# Tuning a minibinder against a thiol-disulfide isomerase

The starting design is a helical minibinder of 72 residues that lays its third helix across the target, a thiol-disulfide isomerase from Cyanophyceae, with its second helix also touching.

Target sequence: MSIFDRKSQPPSSHQSPNQEVLDYLAKQEMETYVLRLYVASNSLRSMRAIQRIQKLCEERLPGRYELEIVDIYQDPERLEQDQVFAVPTLIKQLPPPLQRLIGDMTDMDKLISCLDI

Starting binder: MNKREKELIERFLEQAKNFGGNEEAAREFHDEFVDKYLKPVLDEEELKKIKIKLRIALIEYFAEKEEEEEEQ

Predicted complex (target, then binder):
């Protein structure tokens, strides 16, 4: 298929196929997921959740995420800001909409679906 | 944390466990407890500090409960 052949693949959008690929790549590099994982540093469940989320982000969002780990004992004031009542809790701040997942982060299909990654 | 704050946290947790360990109910209970018993007698700075301590106590309580259930 030729991207310049009007009959076989005419661009129905306002841009050519080459421009669509370039726009996709630029958007991918500009779109950064901002994630926050609340943990208790004295909990094995929390430490395992960190590892699971870091692995997921590297597999699905390489170079496109910022993951902040918030220890409830070091930054307890942030618990009210994000209304956290359980750990581990994962919050996707960006891109909208805001999403929350509570638990040990073992259901990868749920994580991928809810975070839209 | 002083002795009065520790006693307050203990009373708060005792009432919270009557909700059967449900985290959603504990959130509502936390807000009701603060509004009913603490806001009338604490200034804003004291209230901000104790709200955080109660929230951490809830998180710790439910985390310990889950660990005990897993070990059985």
């Amino acid at each position: 298929m030729s991207i310049f052949d009007r009959k076989s693949q005419p661009p129905s959008s306002h841009q050519s196929p080459n421009q669509e690929v370039l726009d996709y790549l630029a958007k991918q590099e500009m779109e950064t997921y901002v994630l926050r994982l609340y943990v208790a540093s004295n909990s094995l469940r929390s430490m395992r959740a960190i590892q699971r989320i870091q692995k997921l982000c590297e597999e699905r969002l390489p170079g496109r995420y910022e993951l902040e780990i918030v220890d409830i004992y070091q930054d307890p004031e942030r618990l009210e800001q994000d209304q956290v009542f359980a750990v581990p809790t994962l919050i996707k701040q960006l891109p909208p909409p805001l999403q929350r997942l509570i638990g040990d982060m073992t259901d990868m299909d749920k994580l991928i679906s809810c975070l839209d990654i | 944390m002083n002795k009065r704050e520790k006693e307050l946290i203990e009373r708060f947790l005792e009432q919270a466990k009557n909700f059967g360990g449900n985290e959603e109910a504990a959130r509502e209970f936390h807000d009701e407890f603060v509004d009913k018993y603490l806001k009338p007698v604490l200034d804003e700075e004291e209230l901000k500090k104790i709200k955080i301590k109660l929230r951490i106590a809830l998180i710790e309580y439910f985390a310990e409960k889950e660990e005990e259930e897993e070990e059985q």

The binder's Arg27, His30, Arg55, Leu58 and Ile59 gather around Phe85, in a target loop, while its Ile52 and Ile56 rest against the target helix carrying Pro76 and Leu79. Salt bridges join the binder's Lys51 and Glu66 to the target's Glu80 and Arg45, respectively.

Every structure and outcome here comes from computational prediction, with no affinity measured. Each mutant is made from the best binder so far, called the reference, and compared with it.

## 1. Arg11Glu

Arg11, on the binder's first helix, has no lasting contact with the target. Does reversing its charge with Arg11Glu matter?

The mutant ranks level with the reference and is set aside. Glutamate finds no partner either, probably because this position lies away from the interface.

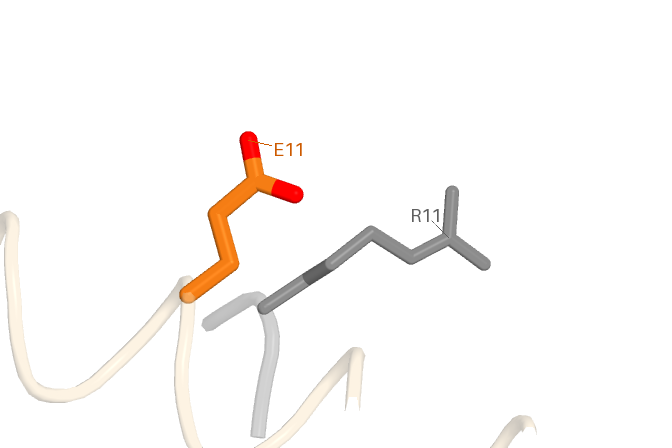
Arg11Glu, with the old side chain gray and the new one orange; target residues, blue in close-ups, are too distant to appear. In every panel, a dashed line is a polar contact in that particular model; the text follows the consensus of the predictions, so the two can differ.

## 2. Glu67Asp

Late in the third helix, the binder's Glu67 grazes target Ser43. What happens when Glu67Asp shortens it by one carbon?

Predicted affinity stays about the same, and the reference stands. The aspartate only brushes target Arg45, so one marginal contact seems to replace another.

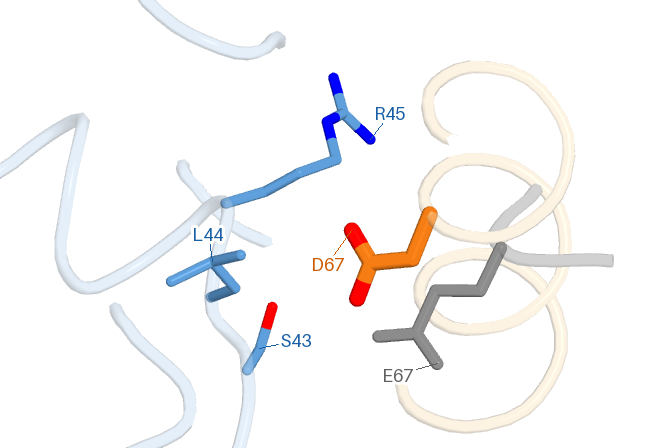
Glu67Asp beside target Ser43, Leu44 and Arg45.

## 3. Glu23Ala

Glu23, on the binder's second helix, just reaches target Ala86 and Ile102. How does trimming it with Glu23Ala affect the design?

There is no real change, so the glutamate stays. Alanine lightly touches target Phe85, and neither side chain appears to contribute much here.

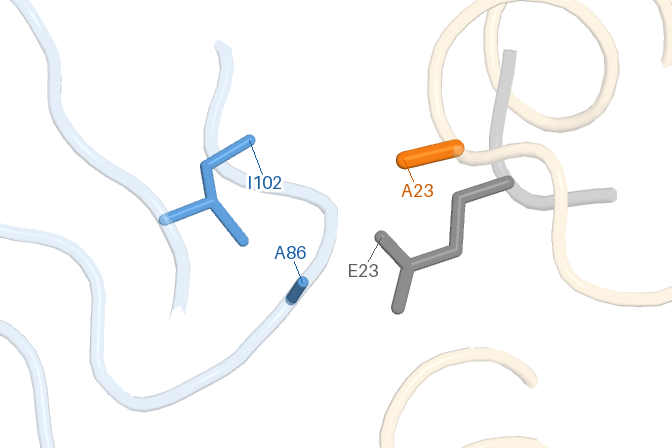
Glu23Ala near target Ala86 and Ile102.

## 4. Lys51Ala

The binder's Lys51 forms a salt bridge from the third helix to target Glu80. What follows when Lys51Ala removes the charge?

This mutant scores alongside the reference and is not kept. The bridge disappears and nothing replaces it, which suggests it is worth little, as is common for ion pairs exposed to water.

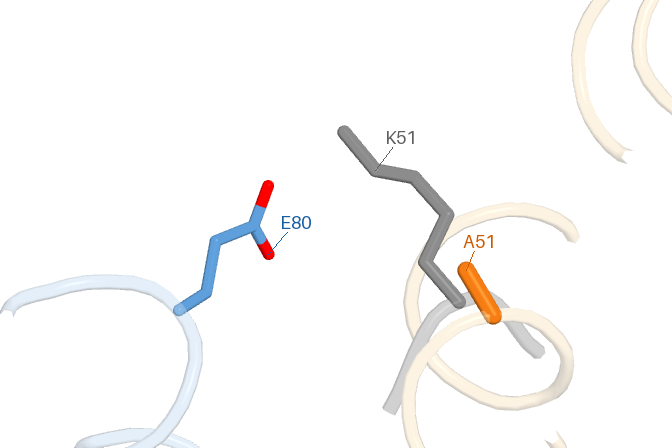
Lys51Ala opposite target Glu80.

## 5. Arg27Thr

Arg27, in the binder's second helix, lies against target Phe85. How does the short, branched side chain of Arg27Thr compare?

The two rank about equally, and arginine remains. Threonine still meets the ring, which may be all this position needs. Binder Glu60 stops resting on target Tyr73, at no evident cost.

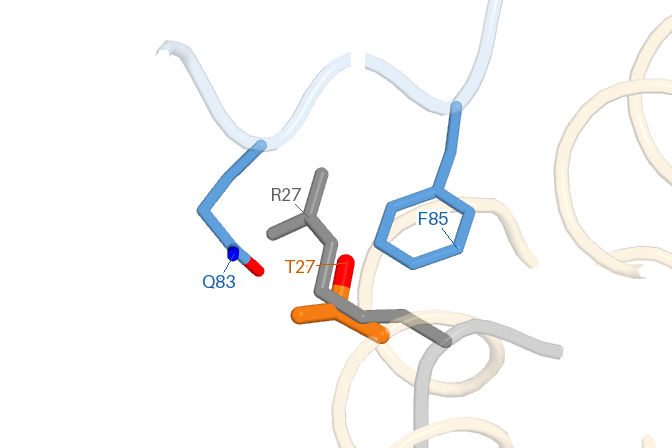
Arg27Thr with target Gln83 and Phe85.

## 6. Glu60Ala/Glu67Asp/Glu70Asp

On the binder's third helix, Glu60 leans on target Tyr73 and hydrogen-bonds to it, while Glu67 and Glu70 skim target Ser43 and Arg45, respectively. What does shortening all three, as Glu60Ala/Glu67Asp/Glu70Asp, do?

Predicted affinity increases greatly, and this mutant becomes the reference. Binder Asp67 now nestles against target Ser43 and Leu44, hydrogen-bonding to Ser43 and to the backbone of Leu44 and Arg45. Binder Asp70 forms a salt bridge with that arginine, and binder Glu66 lies against it. The binder's Ala60 hardly reaches target Tyr73, and its Ile52 leaves target Glu77.

The target's Leu44 and Arg45 begin a helix, where free backbone NH groups suit a carboxylate. Yet Glu67Asp alone makes no difference, so the gain probably depends on a combination, perhaps with the smaller residue at binder position 60 letting the aspartates settle into place.

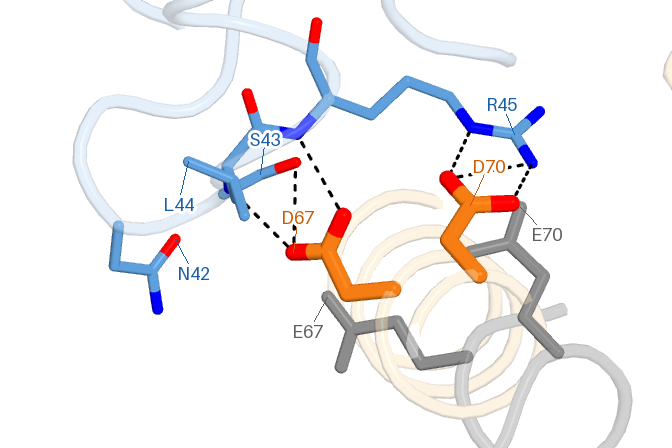
Glu67Asp and Glu70Asp beside target Asn42, Ser43, Leu44 and Arg45.

## 7. Ile52Val

The binder's Ile52, on the third helix, now rests on target Pro76. Does removing a methyl group with Ile52Val make a difference?

The ranking hardly moves, and isoleucine is retained. Valine covers the same proline, which likely explains the tie. Binder Glu23 gains a hydrogen bond to the backbone of target Phe85 without apparent benefit.

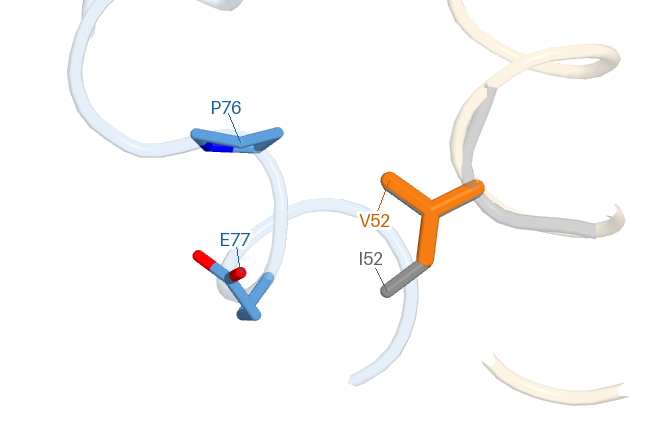
Ile52Val next to target Pro76 and Glu77.

## 8. Ile56Met

One turn along, binder Ile56 sits against target Tyr73 and Pro76. How does the longer, more flexible side chain of Ile56Met fare?

It scores far below the reference and is dropped. Methionine keeps both neighbours and adds target Ile72, but binder Arg55 loses its salt bridge to target Glu80, and binder Asp67 no longer fits against target Leu44. The extra length may shift the helix enough to disturb contacts on either side.

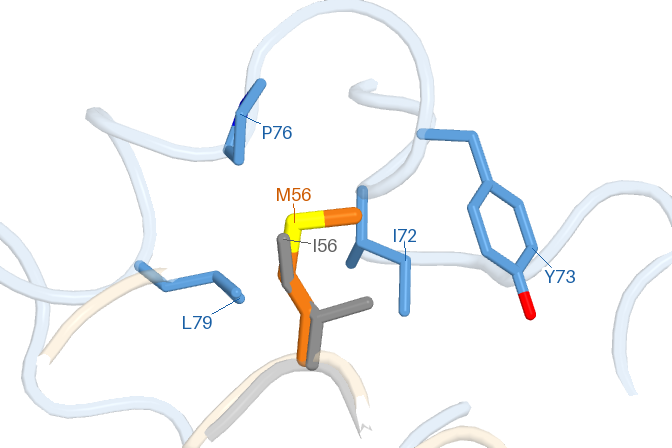
Ile56Met among target Ile72, Tyr73, Pro76 and Leu79.

## 9. Ala60Val

Binder Ala60 makes only glancing contact with target Tyr73. What comes of adding hydrophobic bulk with Ala60Val?

Predicted affinity decreases sharply, so alanine stays. Valine presses on the tyrosine, while binder Ile56 loses its own contact with that ring. Space here seems limited, consistent with the earlier gain when glutamate gives way to alanine alongside other mutations.

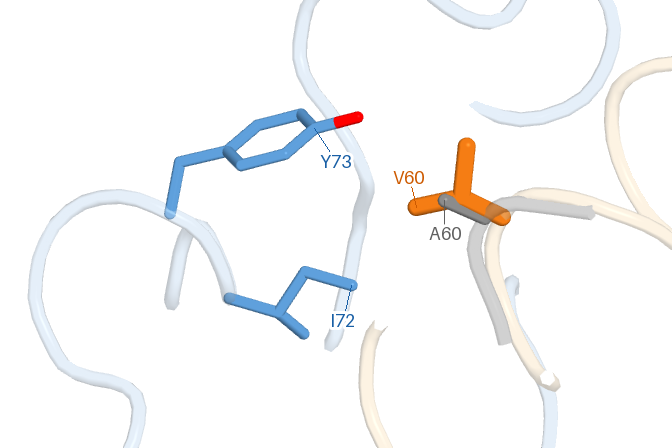
Ala60Val facing target Ile72 and Tyr73.

## 10. Asp67Glu

Binder Asp67 hydrogen-bonds to target Ser43 and the backbone of Leu44 and Arg45. What if Asp67Glu restores the original residue?

The mutant ranks far worse, and aspartate is kept. Glutamate makes the same contacts, so these do not explain the loss; its longer chain may be costlier to hold in position. A swap that is neutral in the starting design thus matters greatly once binder positions 60 and 70 have changed.

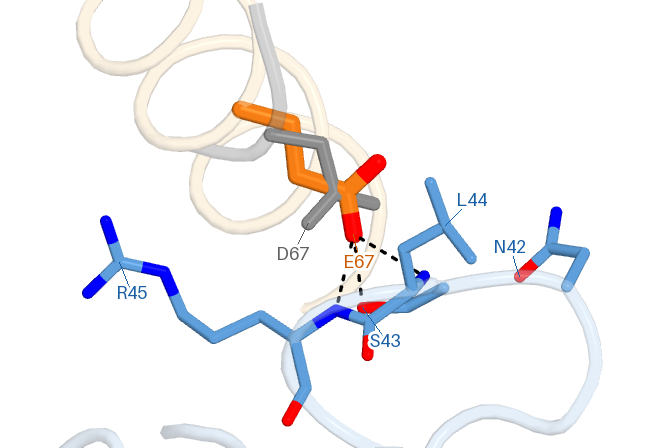
Asp67Glu with target Asn42, Ser43, Leu44 and Arg45.

## 11. Glu23Phe/Arg55Phe/Asp67Ile

Binder Glu23 touches target Phe85, Ala86 and Ile102. Binder Arg55 pairs with target Glu80 and hydrogen-bonds to the backbone of Leu79 and Val84, while binder Asp67 caps the target helix at Leu44. Can the hydrophobic set Glu23Phe/Arg55Phe/Asp67Ile take their places?

The result falls far below the reference and is discarded. No reliable binding arrangement emerges, so new contacts cannot be read. Losing the hydrogen bonds of Arg55 and Asp67 is a plausible cause, though no single mutation can be blamed.

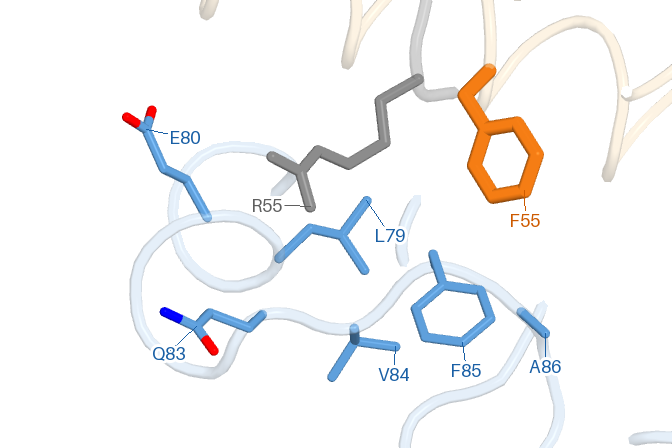
Arg55Phe amid target Leu79, Glu80, Val84 and Phe85.

## 12. Arg55Ser

Besides making polar bonds, binder Arg55 stretches along target Leu79 and Phe85. How does a small polar residue serve in Arg55Ser?

Predicted affinity decreases steeply, and the reference holds. Serine scarcely reaches those residues and makes neither the backbone hydrogen bonds nor the salt bridge. The binder's Lys51 and Ile52 pick up target Glu80 and Glu77, respectively, while its Asp67 loosens against target Leu44. Arginine's combination of reach, charge and hydrogen-bond donors appears hard to replace.

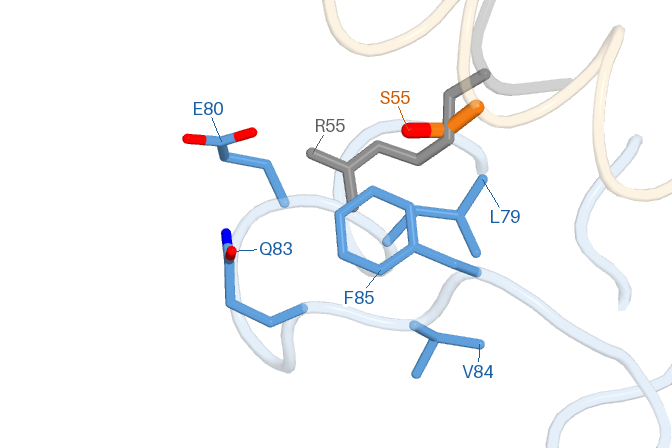
Arg55Ser near target Leu79, Glu80, Val84 and Phe85.

## 13. Asp70Ile

Near the binder's C-terminus, Asp70 forms a salt bridge with target Arg45. What is the effect of the nonpolar replacement Asp70Ile?

This mutant ranks worse and is left behind. Isoleucine lies against the arginine but cannot pair with its charge, which suggests that the acid is what helps here.

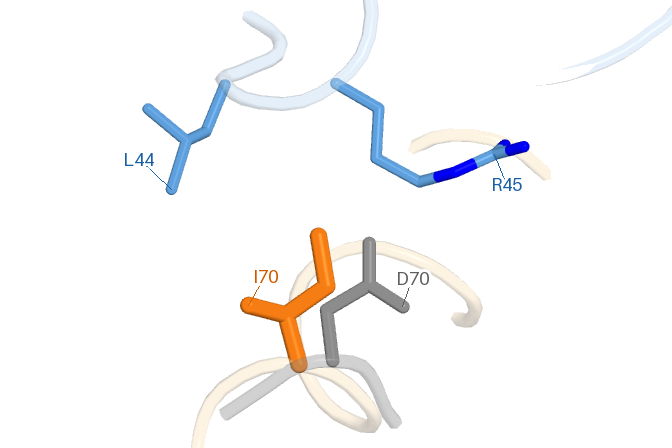
Asp70Ile beside target Leu44 and Arg45.

## 14. Ile56Val

Binder Ile56 still contacts target Tyr73 and Pro76. What happens when Ile56Val makes it one carbon smaller?

Predicted affinity increases, making this mutant the new reference. Valine touches target Ile72 as well as Tyr73 and Pro76. Binder Ala60 settles onto the tyrosine, and binder Glu23 hydrogen-bonds to the backbone of target Phe85. Methionine reaches the same neighbours as valine with the opposite result, so the likely advantage is compactness, which may let the helix sit closer.

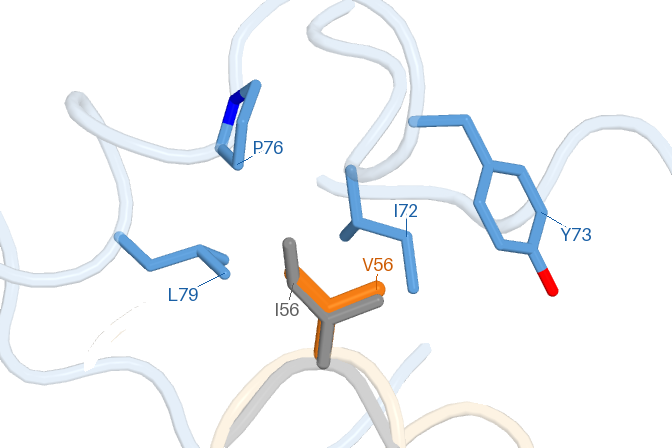
Ile56Val among target Ile72, Tyr73, Pro76 and Leu79.

## 15. His30Phe/Arg55Val/Ile59Phe

Binder His30 borders target Phe85, and binder Arg55 holds target Glu80 and the nearby backbone. Binder Ile59 fills a patch made by target Ile72, Leu79 and Val84 through Val87. How does His30Phe/Arg55Val/Ile59Phe compare?

It ranks far worse and is not adopted. Its placement on the target is too uncertain to describe. Removing the arginine is a likely factor, given Arg55Ser, and phenylalanine may crowd the patch, but the effects cannot be separated.

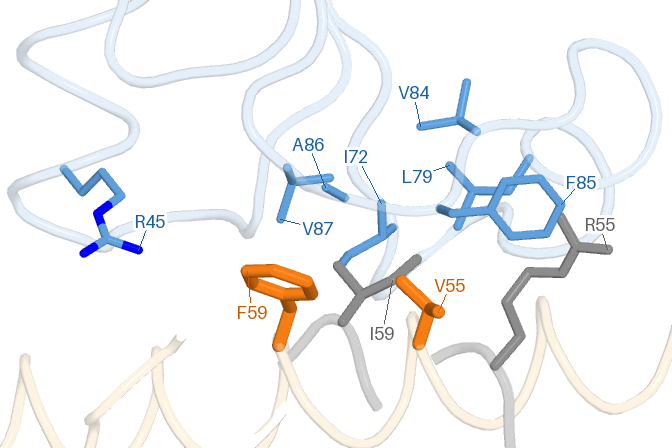
Ile59Phe and Arg55Val with target residues including Ile72, Leu79, Phe85 and Val87.

## 16. Glu23Gln/Ala26Asn/Arg55Asp

The binder's Glu23, Ala26 and Arg55 all touch target Phe85, and its Glu23 and Arg55 also pair with target Arg100 and Glu80, respectively. Where does Glu23Gln/Ala26Asn/Arg55Asp land?

It scores far below the reference, which stays. Gln23 contacts target Phe85 and Ala86, Asn26 has no stable partner, and Asp55 only grazes target Leu79. The binder's His30 and Ile59 lose target Phe85 and Val84, respectively. Replacing arginine with an acid near target Glu80 probably hurts, though the other mutations may contribute.

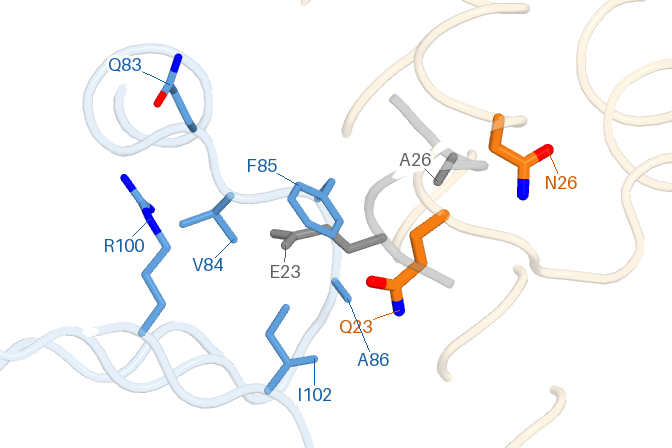
Glu23Gln and Ala26Asn near target Phe85, Ala86, Arg100 and Ile102.

## 17. Glu23Ala

Binder Glu23 is more engaged than at the start, touching target Phe85 and Ile102, bonding to the Phe85 backbone and pairing with Arg100. What does Glu23Ala do in this setting?

Again predicted affinity is essentially unchanged, and the mutation is not carried forward. Alanine merely brushes target Phe85, Ala86 and Ile102. The lost contacts do not account for a tie; perhaps they only repay the cost of ordering and dehydrating the glutamate.

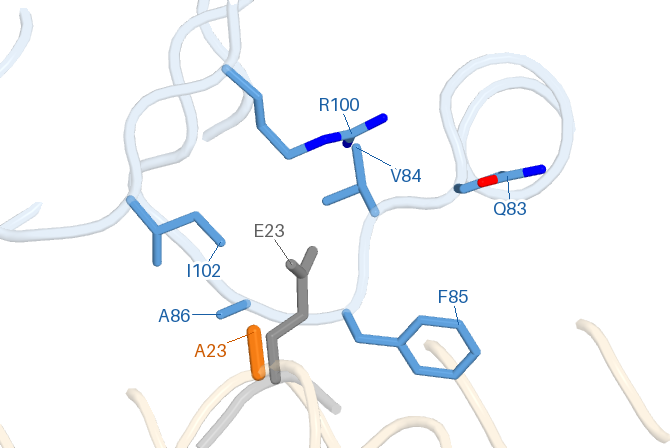
Glu23Ala with target Phe85, Ala86, Arg100 and Ile102.

## 18. Glu66Asn

Glu66, on the binder's third helix, lies along target Arg45 and forms a salt bridge with it. Does neutralizing it with Glu66Asn matter?

The mutant ranks about even, leaving the reference in place. Asparagine keeps the contact without the bridge, and binder Asp70 may already supply the charge that this arginine needs.

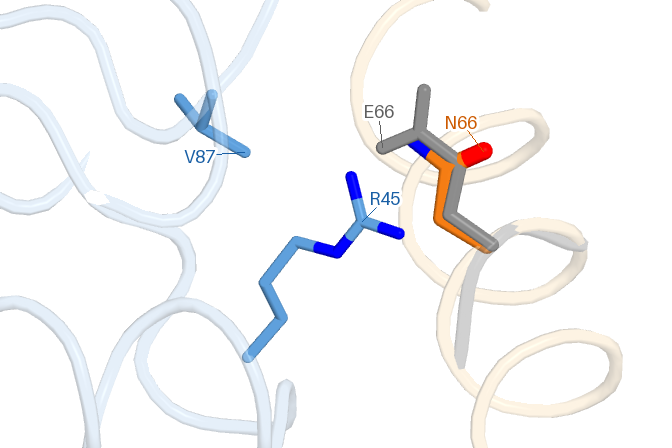
Glu66Asn near target Arg45 and Val87.

## The resulting design

The best design is mutant 14, which carries Ile56Val/Glu60Ala/Glu67Asp/Glu70Asp. It ranks far better than the start, and its interface is predicted with confidence.

Final binder: MNKREKELIERFLEQAKNFGGNEEAAREFHDEFVDKYLKPVLDEEELKKIKIKLRVALIAYFAEKEDEEDEQ

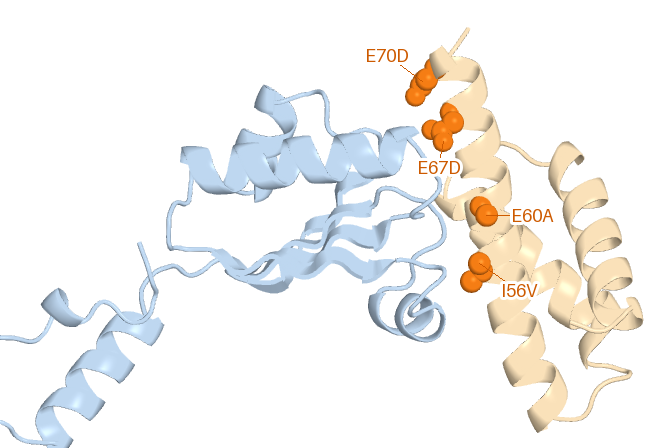
The final complex, with the target pale blue, the binder pale orange and side chains that differ from the start as orange spheres.

## What this target wants

The predictions favor a binder helix held by two polar anchors. One is arginine at position 55, reaching target Glu80 and the backbone of Leu79 and Val84; every mutant lacking it ranks far worse. The other is aspartate at 67, capping the target helix just after Ser43. Its advantage over glutamate appears in the company of alanine at 60 and aspartate at 70, the latter paired with target Arg45.

Between the anchors, compact nonpolar side chains are preferred: valine at 56 and alanine at 60, against target Tyr73. Binder Ile59 covers the central hydrophobic patch and the second helix flanks target Phe85, although the binder's Ile59, Ala26 and His30 are never tested alone.

Binder positions 11, 23, 27, 51, 52 and 66 tolerate the single mutations tried, even where a salt bridge is lost. The changes to avoid, by these predictions, are extra length or bulk at 56 and 60, a longer acid at 67, a hydrophobic residue in place of the acid at 70, and loss of the arginine at 55.